Designing a minibinder against the fungal N-terminal domain-containing protein of Sinorhizobium medicae

Target sequence: MLEFLGTLGTSVIGGASTGLVGLYILSLTNKYSDTRKIIDNTLSELEQLTDRCAKVASEVWEKPGEGADSLNVKEVTCLLHEINVFASFITDRVKNTKIRVNPALLNFRRATSGDNFDVKGRPADPSRTLAIRSRASELKIAFRTVGYERNSFRLW

Starting binder: SKREIKKDKAEIKSLKGQIKATKAEIKAVEKSNPKNKAKLLAKLNTDLIILKLKLSITKQDLKIEIEQYKMYKAMLKNGNPAVAPLLD

The predicted pose of the binder on its target:
Amino acid sequence: MLEFLGTLGTSVIGGASTGLVGLYILSLTNKYSDTRKIIDNTLSELEQLTDRCAKVASEVWEKPGEGADSLNVKEVTCLLHEINVFASFITDRVKNTKIRVNPALLNFRRATSGDNFDVKGRPADPSRTLAIRSRASELKIAFRTVGYERNSFRLW
Amino acid sequence: SKREIKKDKAEIKSLKGQIKATKAEIKAVEKSNPKNKAKLLAKLNTDLIILKLKLSITKQDLKIEIEQYKMYKAMLKNGNPAVAPLLD
């Protein structure tokens, strides 16, 4: 996250030199292009994280509960945190995305890690993989709404 | 809903207690200097990290749930009775 934001900041700051009009125009072109690439890369990462989280969570639900010490349970927790961080970066900076993204995030987290997800000994619930798949699809669609609001992205 | 908000507030309190207990356990291991100190501290520090991540996630869920509750309450006040079950 910080490394990604640091790269973004470097792209915005760099490029100043000689020839004021030419440098101004070049800076605007570079800034706009970098911002779109950052949004597109972040959205691609979010979709990949969503798919990976859905896969690991489904594997956990297909078996009796191994408890909070399970590596797969911990992996889901880490992936959900990464999704939250990247999604917040986007929703804080792109207008009108919170209304669609935040409910989908909540629904996805409930499907993947809600209820007795991390309880040792809980019965397997293979049918939950259908709900996880549905919520993952809904979340990925919500991320795509960001494309409608790219022009409102704020770098700082 | 009020039910979701209550559940997540309770979970946050529970997670904070677990974090406090884990920190206390780390201090006790450091003080007692057992033979397997490094292995115990590695597990306890990993546990602490996971608990802090769960706390962060649950706090985000609570924030979203509160925003949804306010939205549905406003919709109900403006004559949208279909949302009444969502408040509970």

Every structure and change in binding described here is a computational prediction, not an experimental observation.

What does Lys54Trp do to the starting binder? It is predicted to weaken binding greatly. Lys54, on the binder's second helix, forms a salt bridge with the target's Asp118. Tryptophan gives this up to contact the target's Thr77 and Ser113, apparently a poor exchange for the charge pair. The starting binder remains the current lead.

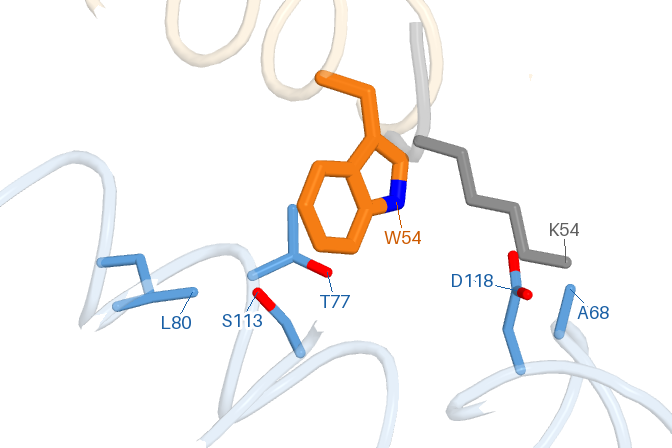
Lys54Trp near target Thr77, Ser113 and Asp118, with the old side chain gray, the new one orange and target residues blue. Each close-up shows one of several predicted models, with close polar atoms joined by dashes; the text goes by what most predictions agree on, which may be fewer bonds.

How does Leu53Lys + Asp61Ala + Gln68Glu fare? It comes out far behind in the prediction and is dropped. In the current lead, Leu53 rests against the target's Cys78 and His81, Asp61 pairs with the target's Arg109, and Gln68 only grazes the surface. The variant cannot be placed reliably, so its contacts offer no explanation.

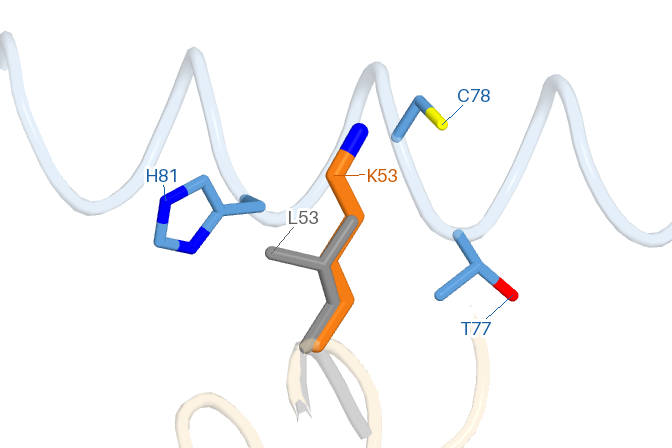
Leu53Lys near target Cys78 and His81, with the variant overlaid on the earlier pose.

What about Lys13Ala + Gln60Asn + Asp61Ala? The set is predicted to be tolerated, but with no gain it is not kept. Position 13 has no steady target contact. Ala61 loses the salt bridge to the target's Arg109, while the binder's Asp8 takes it up and Asn60 hydrogen-bonds to the target's Asn84. These new contacts may offset the loss.

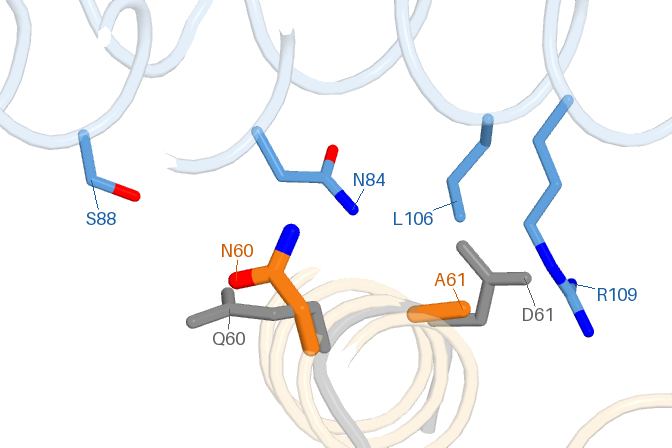
Gln60Asn and Asp61Ala near target Asn84, Leu106 and Arg109.

Where does Glu4Ile + Leu53Asn + Ile57Phe land? It is computed to be highly unfavorable. Ile4, on the first helix, cannot keep glutamate's salt bridge to the target's Arg110. Asn53 loses the target's Cys78, and the bulkier Phe57 trades the target's His81 for Thr77 and Arg109. Any of these could be responsible, and none is retained.

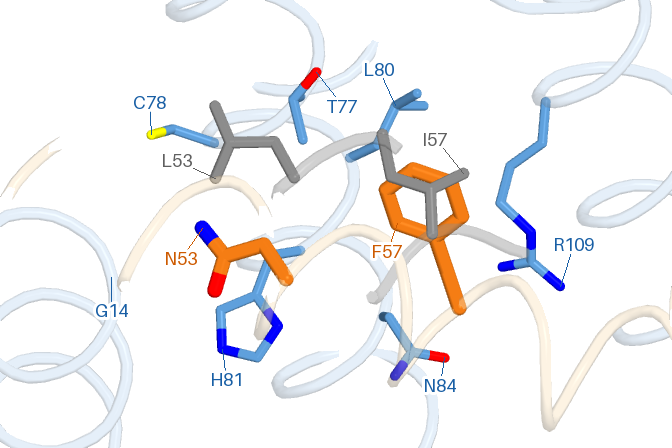
Leu53Asn and Ile57Phe near target Thr77, Cys78, Leu80, His81 and Arg109.

What happens with Leu53Phe alone? It is predicted to strengthen binding and becomes the current lead. Phenylalanine touches the same target residues as leucine, Cys78 and His81, so its broad, flat ring probably covers them more fully.

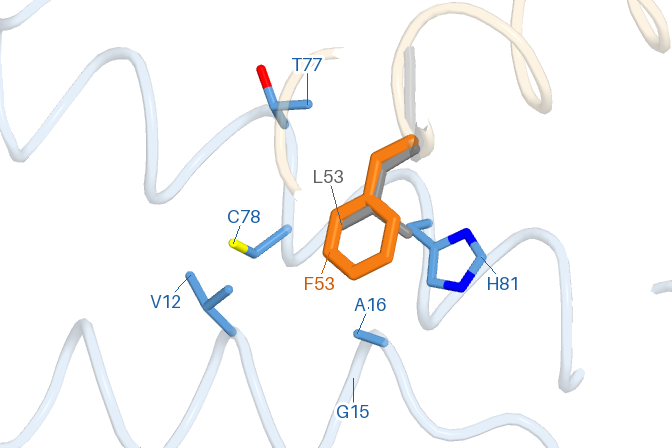
Leu53Phe beside target Cys78 and His81, with the old binder overlaid on the new pose.

How does Phe53Tyr + Gln60Arg + Ile64Leu compare with this lead? The prediction is essentially unchanged, so the current lead stays. Tyr53 preserves the ring's contacts, and Leu64 lies against the target's Asn102 and Leu106 as isoleucine did. Arg60 adds hydrogen bonds to the target's Ser88 and Asn102, without a net benefit for the set.

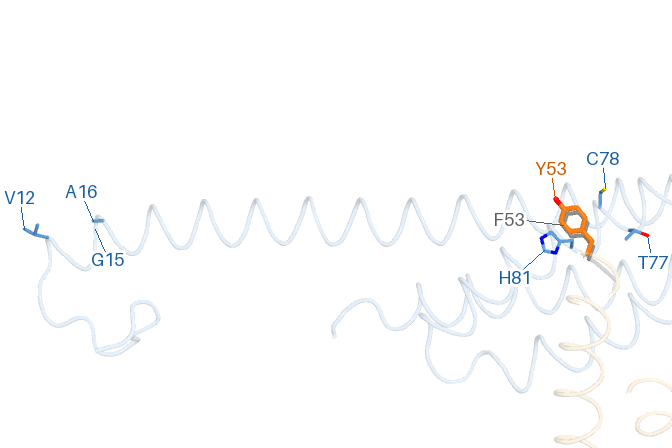
Phe53Tyr beside target Cys78 and His81.

What follows from Glu4Asp + Ile50Met + Phe53Lys? The combination is predicted to be tolerated, though it is not adopted. Asp4 keeps the salt bridge to the target's Arg110. Lys53 still lies along the target's Cys78 and His81, presumably using its hydrocarbon stem. Met50 extends isoleucine's contact with the target's Lys74 to Thr77 and Cys78, perhaps making up for the missing ring.

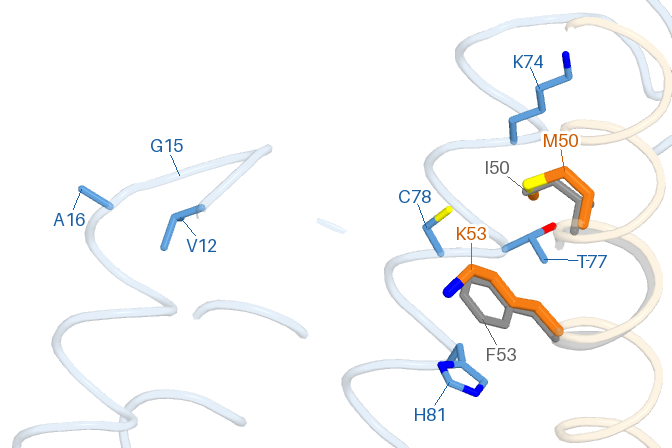
Ile50Met and Phe53Lys near target Lys74, Thr77, Cys78 and His81.

And Ile50Ala + Ile64Leu + Glu65Trp? This round is predicted to be severely damaging and is discarded. Ala50 hardly reaches the target's Lys74, and Trp65 keeps contact with the target's Leu106 but forfeits the salt bridge to Arg110. Leu64 holds its contacts and was tolerated earlier, making the other two substitutions likelier causes.

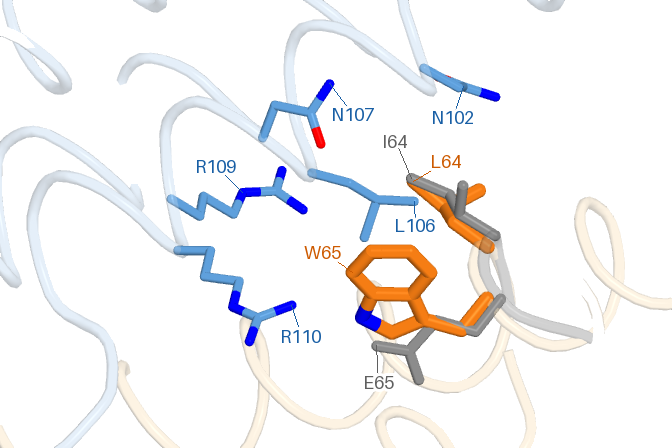
Ile64Leu and Glu65Trp near target Asn102, Leu106 and Arg110.

What is the effect of Ile50Asn + Phe53Ile + Ile64His? Predicted binding weakens sharply, and the current lead stands. Ile53 shifts from the target's Cys78 to Thr77, and the binder's Ile57 slips off the target's Leu80 and His81. Asn50 and His64 put polar groups where hydrocarbon was. The disturbed packing seems to outweigh a new hydrogen bond from His64 to the target's Arg109.

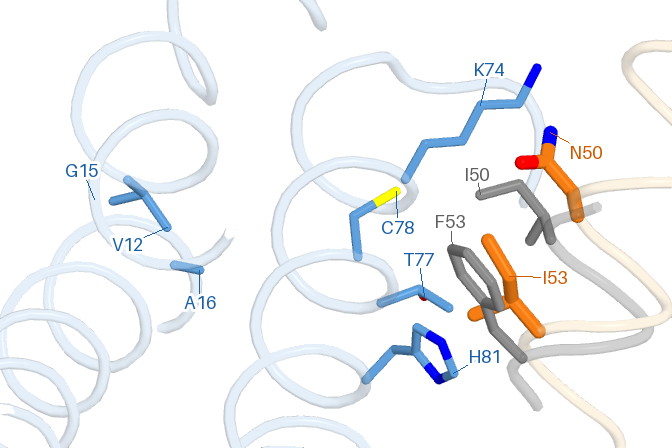
Ile50Asn and Phe53Ile near target Lys74, Thr77, Cys78 and His81.

How does Ile50Val + Asp61Leu + Ile64Gln turn out? It falls far behind in the prediction and is set aside. The set shortens the side chain at the target's Lys74, removes the charge facing its Arg109 and puts an amide beside its Leu106. No dependable pose emerges to show which matters most.

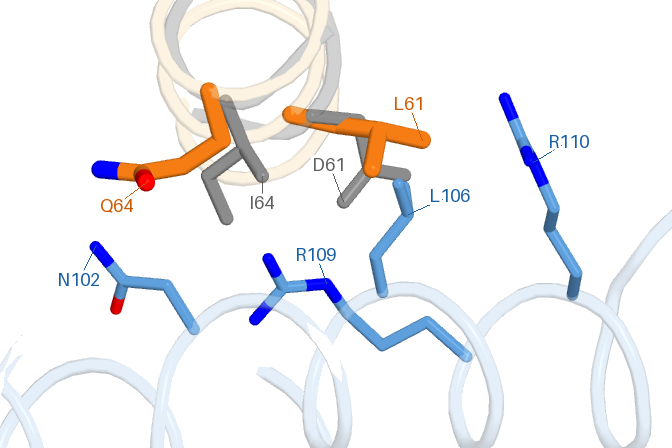
Asp61Leu and Ile64Gln near target Asn102, Leu106 and Arg109, with the variant overlaid on the earlier pose.

What does Lys43Ala + Phe53Tyr + Glu67Ser bring? It is computed to be neutral and is not kept. Tyrosine again covers the target's Cys78 and His81. Ala43 gives up a salt bridge to the target's Asp69, and Ser67 loses a faint contact with the target's Asn102, so both interactions appear dispensable here.

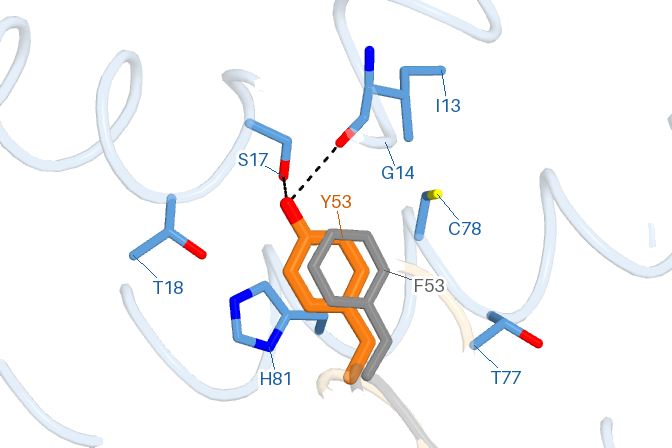
Phe53Tyr near target Thr77, Cys78 and His81.

Where does Asn36Asp + Asp61Ala + Gln68Glu leave the binder? It comes out behind in the prediction, so the current lead holds. Position 36 lies in a loop with no steady target contact, and position 68 still only brushes the target's Pro103 and Leu106. Ala61 again cedes the target's Arg109 to the binder's Asp8. That swap was tolerated before, so the contacts do not fully explain the decline.

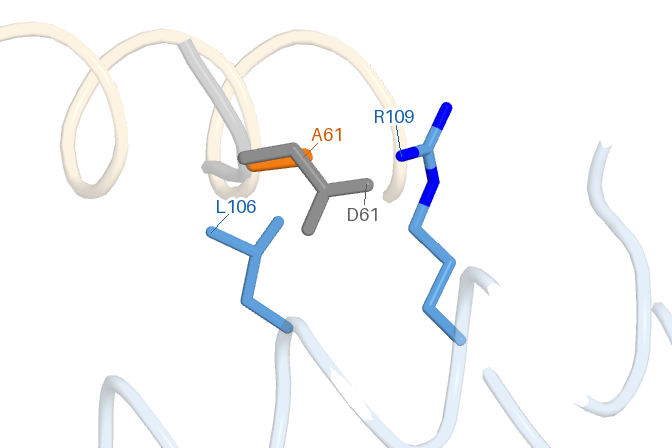
Asp61Ala beside target Leu106 and Arg109.

What comes of Lys43Glu + Phe53Gln + Lys54Gln? It is predicted to be very damaging and is rejected. With no reliable pose, the reasons are conjecture: Glu43 could repel the target's Asp69, Gln53 lacks the ring, and Gln54 lacks the charge that paired with the target's Asp118.

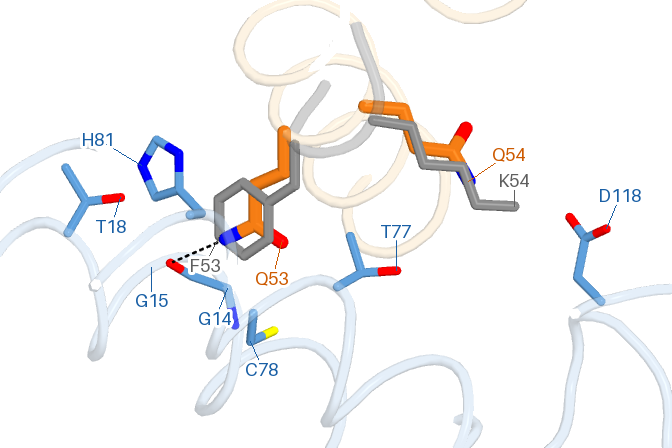
Phe53Gln and Lys54Gln near target Cys78, His81 and Asp118.

How does Asp8Ser + Ile49Thr + Lys52Ile perform? Predicted binding hardly moves, and the set is not carried forward. None of these binder positions touches the target steadily before or after, which probably explains the indifference.

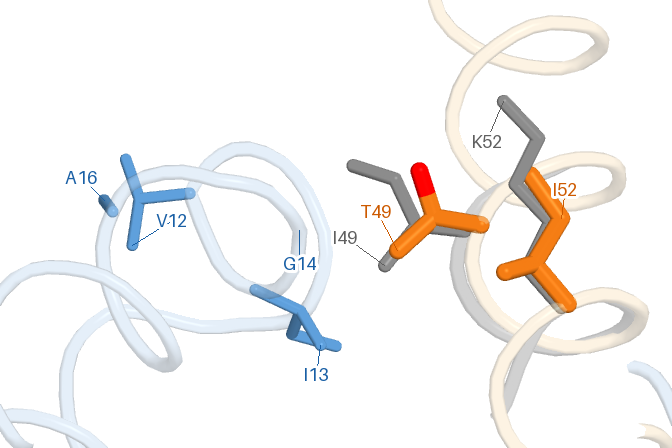
Ile49Thr and Lys52Ile near target Val12, Ile13 and Ala16.

What does Lys13Ala do by itself? It is predicted to be tolerated, leaving the current lead in place. Neither side chain has a steady target contact. The binder's Gln60 settles against the target's Asn84, with no evident benefit.

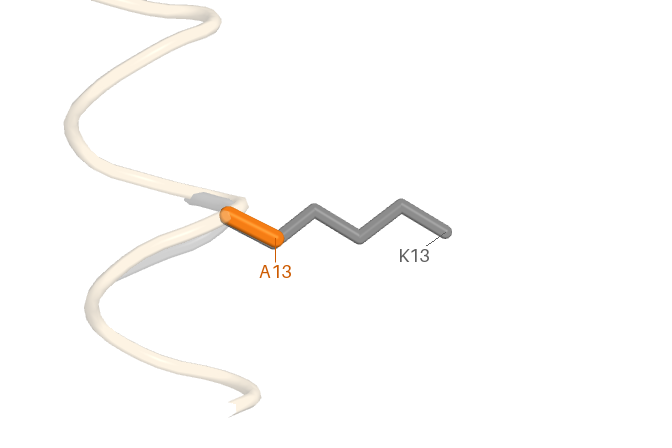
Lys13Ala, with no target residue close enough to draw.

What about Gln60Glu? It comes out level in the prediction and is not adopted. Glutamine skims the target's Asn84, Asn102 and Arg109. Glutamate rests on Asn84 but forms no salt bridge with Arg109, so its charge seems to go unused.

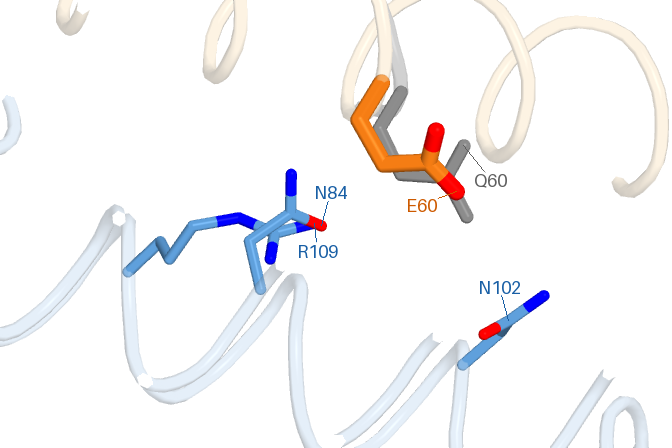
Gln60Glu near target Asn84, Asn102 and Arg109.

How does Ala42Lys + Lys52Ile + Gln60Asn fare? It is predicted to be advantageous and becomes the current lead. The shorter Asn60 fits against the target's Asn84 and Arg109 and hydrogen-bonds to the arginine, which the binder's Ile57 now also touches. Positions 42 and 52 make no steady target contact. Asn60 is thus a plausible source of the gain, but it is not tested alone, and it earlier belonged to a neutral set that lacked Asp61.

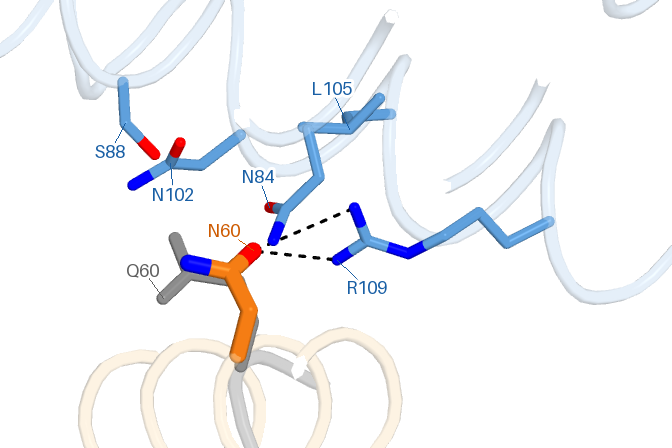
Gln60Asn near target Asn84 and Arg109.

What does Gln68Leu change? It is computed to make little difference and is not kept. Like glutamine, leucine only grazes the target's Pro103 and Leu106, probably too lightly for a more hydrophobic side chain to help.

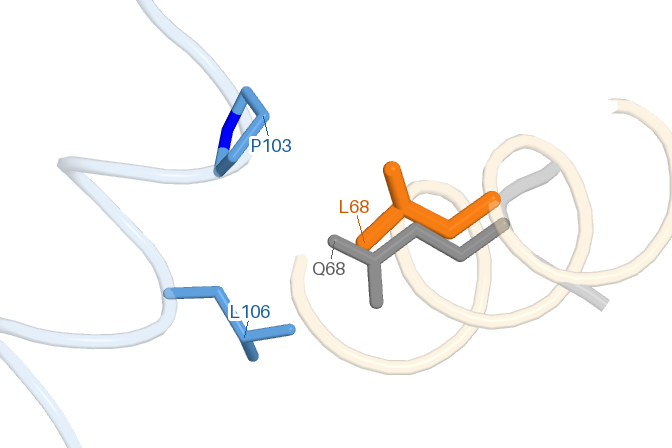
Gln68Leu near target Pro103 and Leu106.

The best design overall carries Ala42Lys + Lys52Ile + Leu53Phe + Gln60Asn. It is predicted to bind more strongly than the starting binder, with a confidently modelled interface.

Final binder: SKREIKKDKAEIKSLKGQIKATKAEIKAVEKSNPKNKAKLLKKLNTDLIILIFKLSITKNDLKIEIEQYKMYKAMLKNGNPAVAPLLD

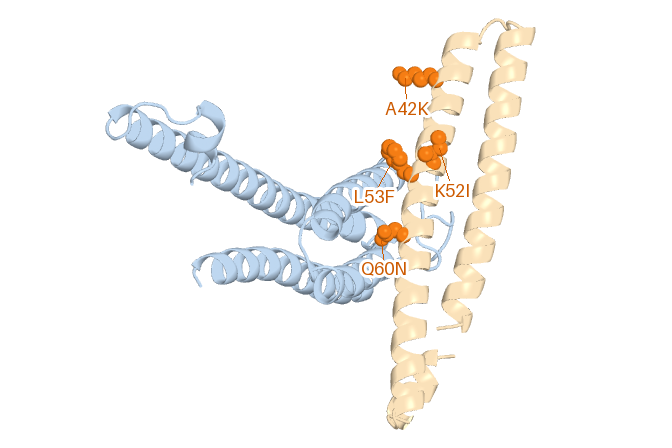
The final complex, with the target pale blue, the binder pale orange and the side chains that differ from the start as orange spheres.

What does this target want from a binder? The predictions favor a helix with sizeable nonpolar side chains at positions 50, 53, 57 and 64. The clearest preference is for phenylalanine over leucine at 53, against the target's Cys78 and His81. Tyrosine appears to serve too, as does lysine in a set containing Met50. The favored designs have isoleucine or methionine at 50 by the target's Lys74, isoleucine at 57 by its Leu80 and His81, and isoleucine or leucine at 64 by its Leu106.

Around this core, the predictions favor complementary charges: the binder's Lys54 for the target's Asp118, Asp61 for its Arg109, and acidic residues at 4 and 65 for its Arg110, though Asp61 is sometimes replaceable. Position 60 accepts varied polar side chains, with asparagine in the best design.

The predictions argue against tryptophan in place of Lys54. Less certainly, since these substitutions come in sets, they disfavor smaller residues at 50, amides or isoleucine at 53, phenylalanine at 57, polar residues at 64, and loss of the acid at 4 or 65.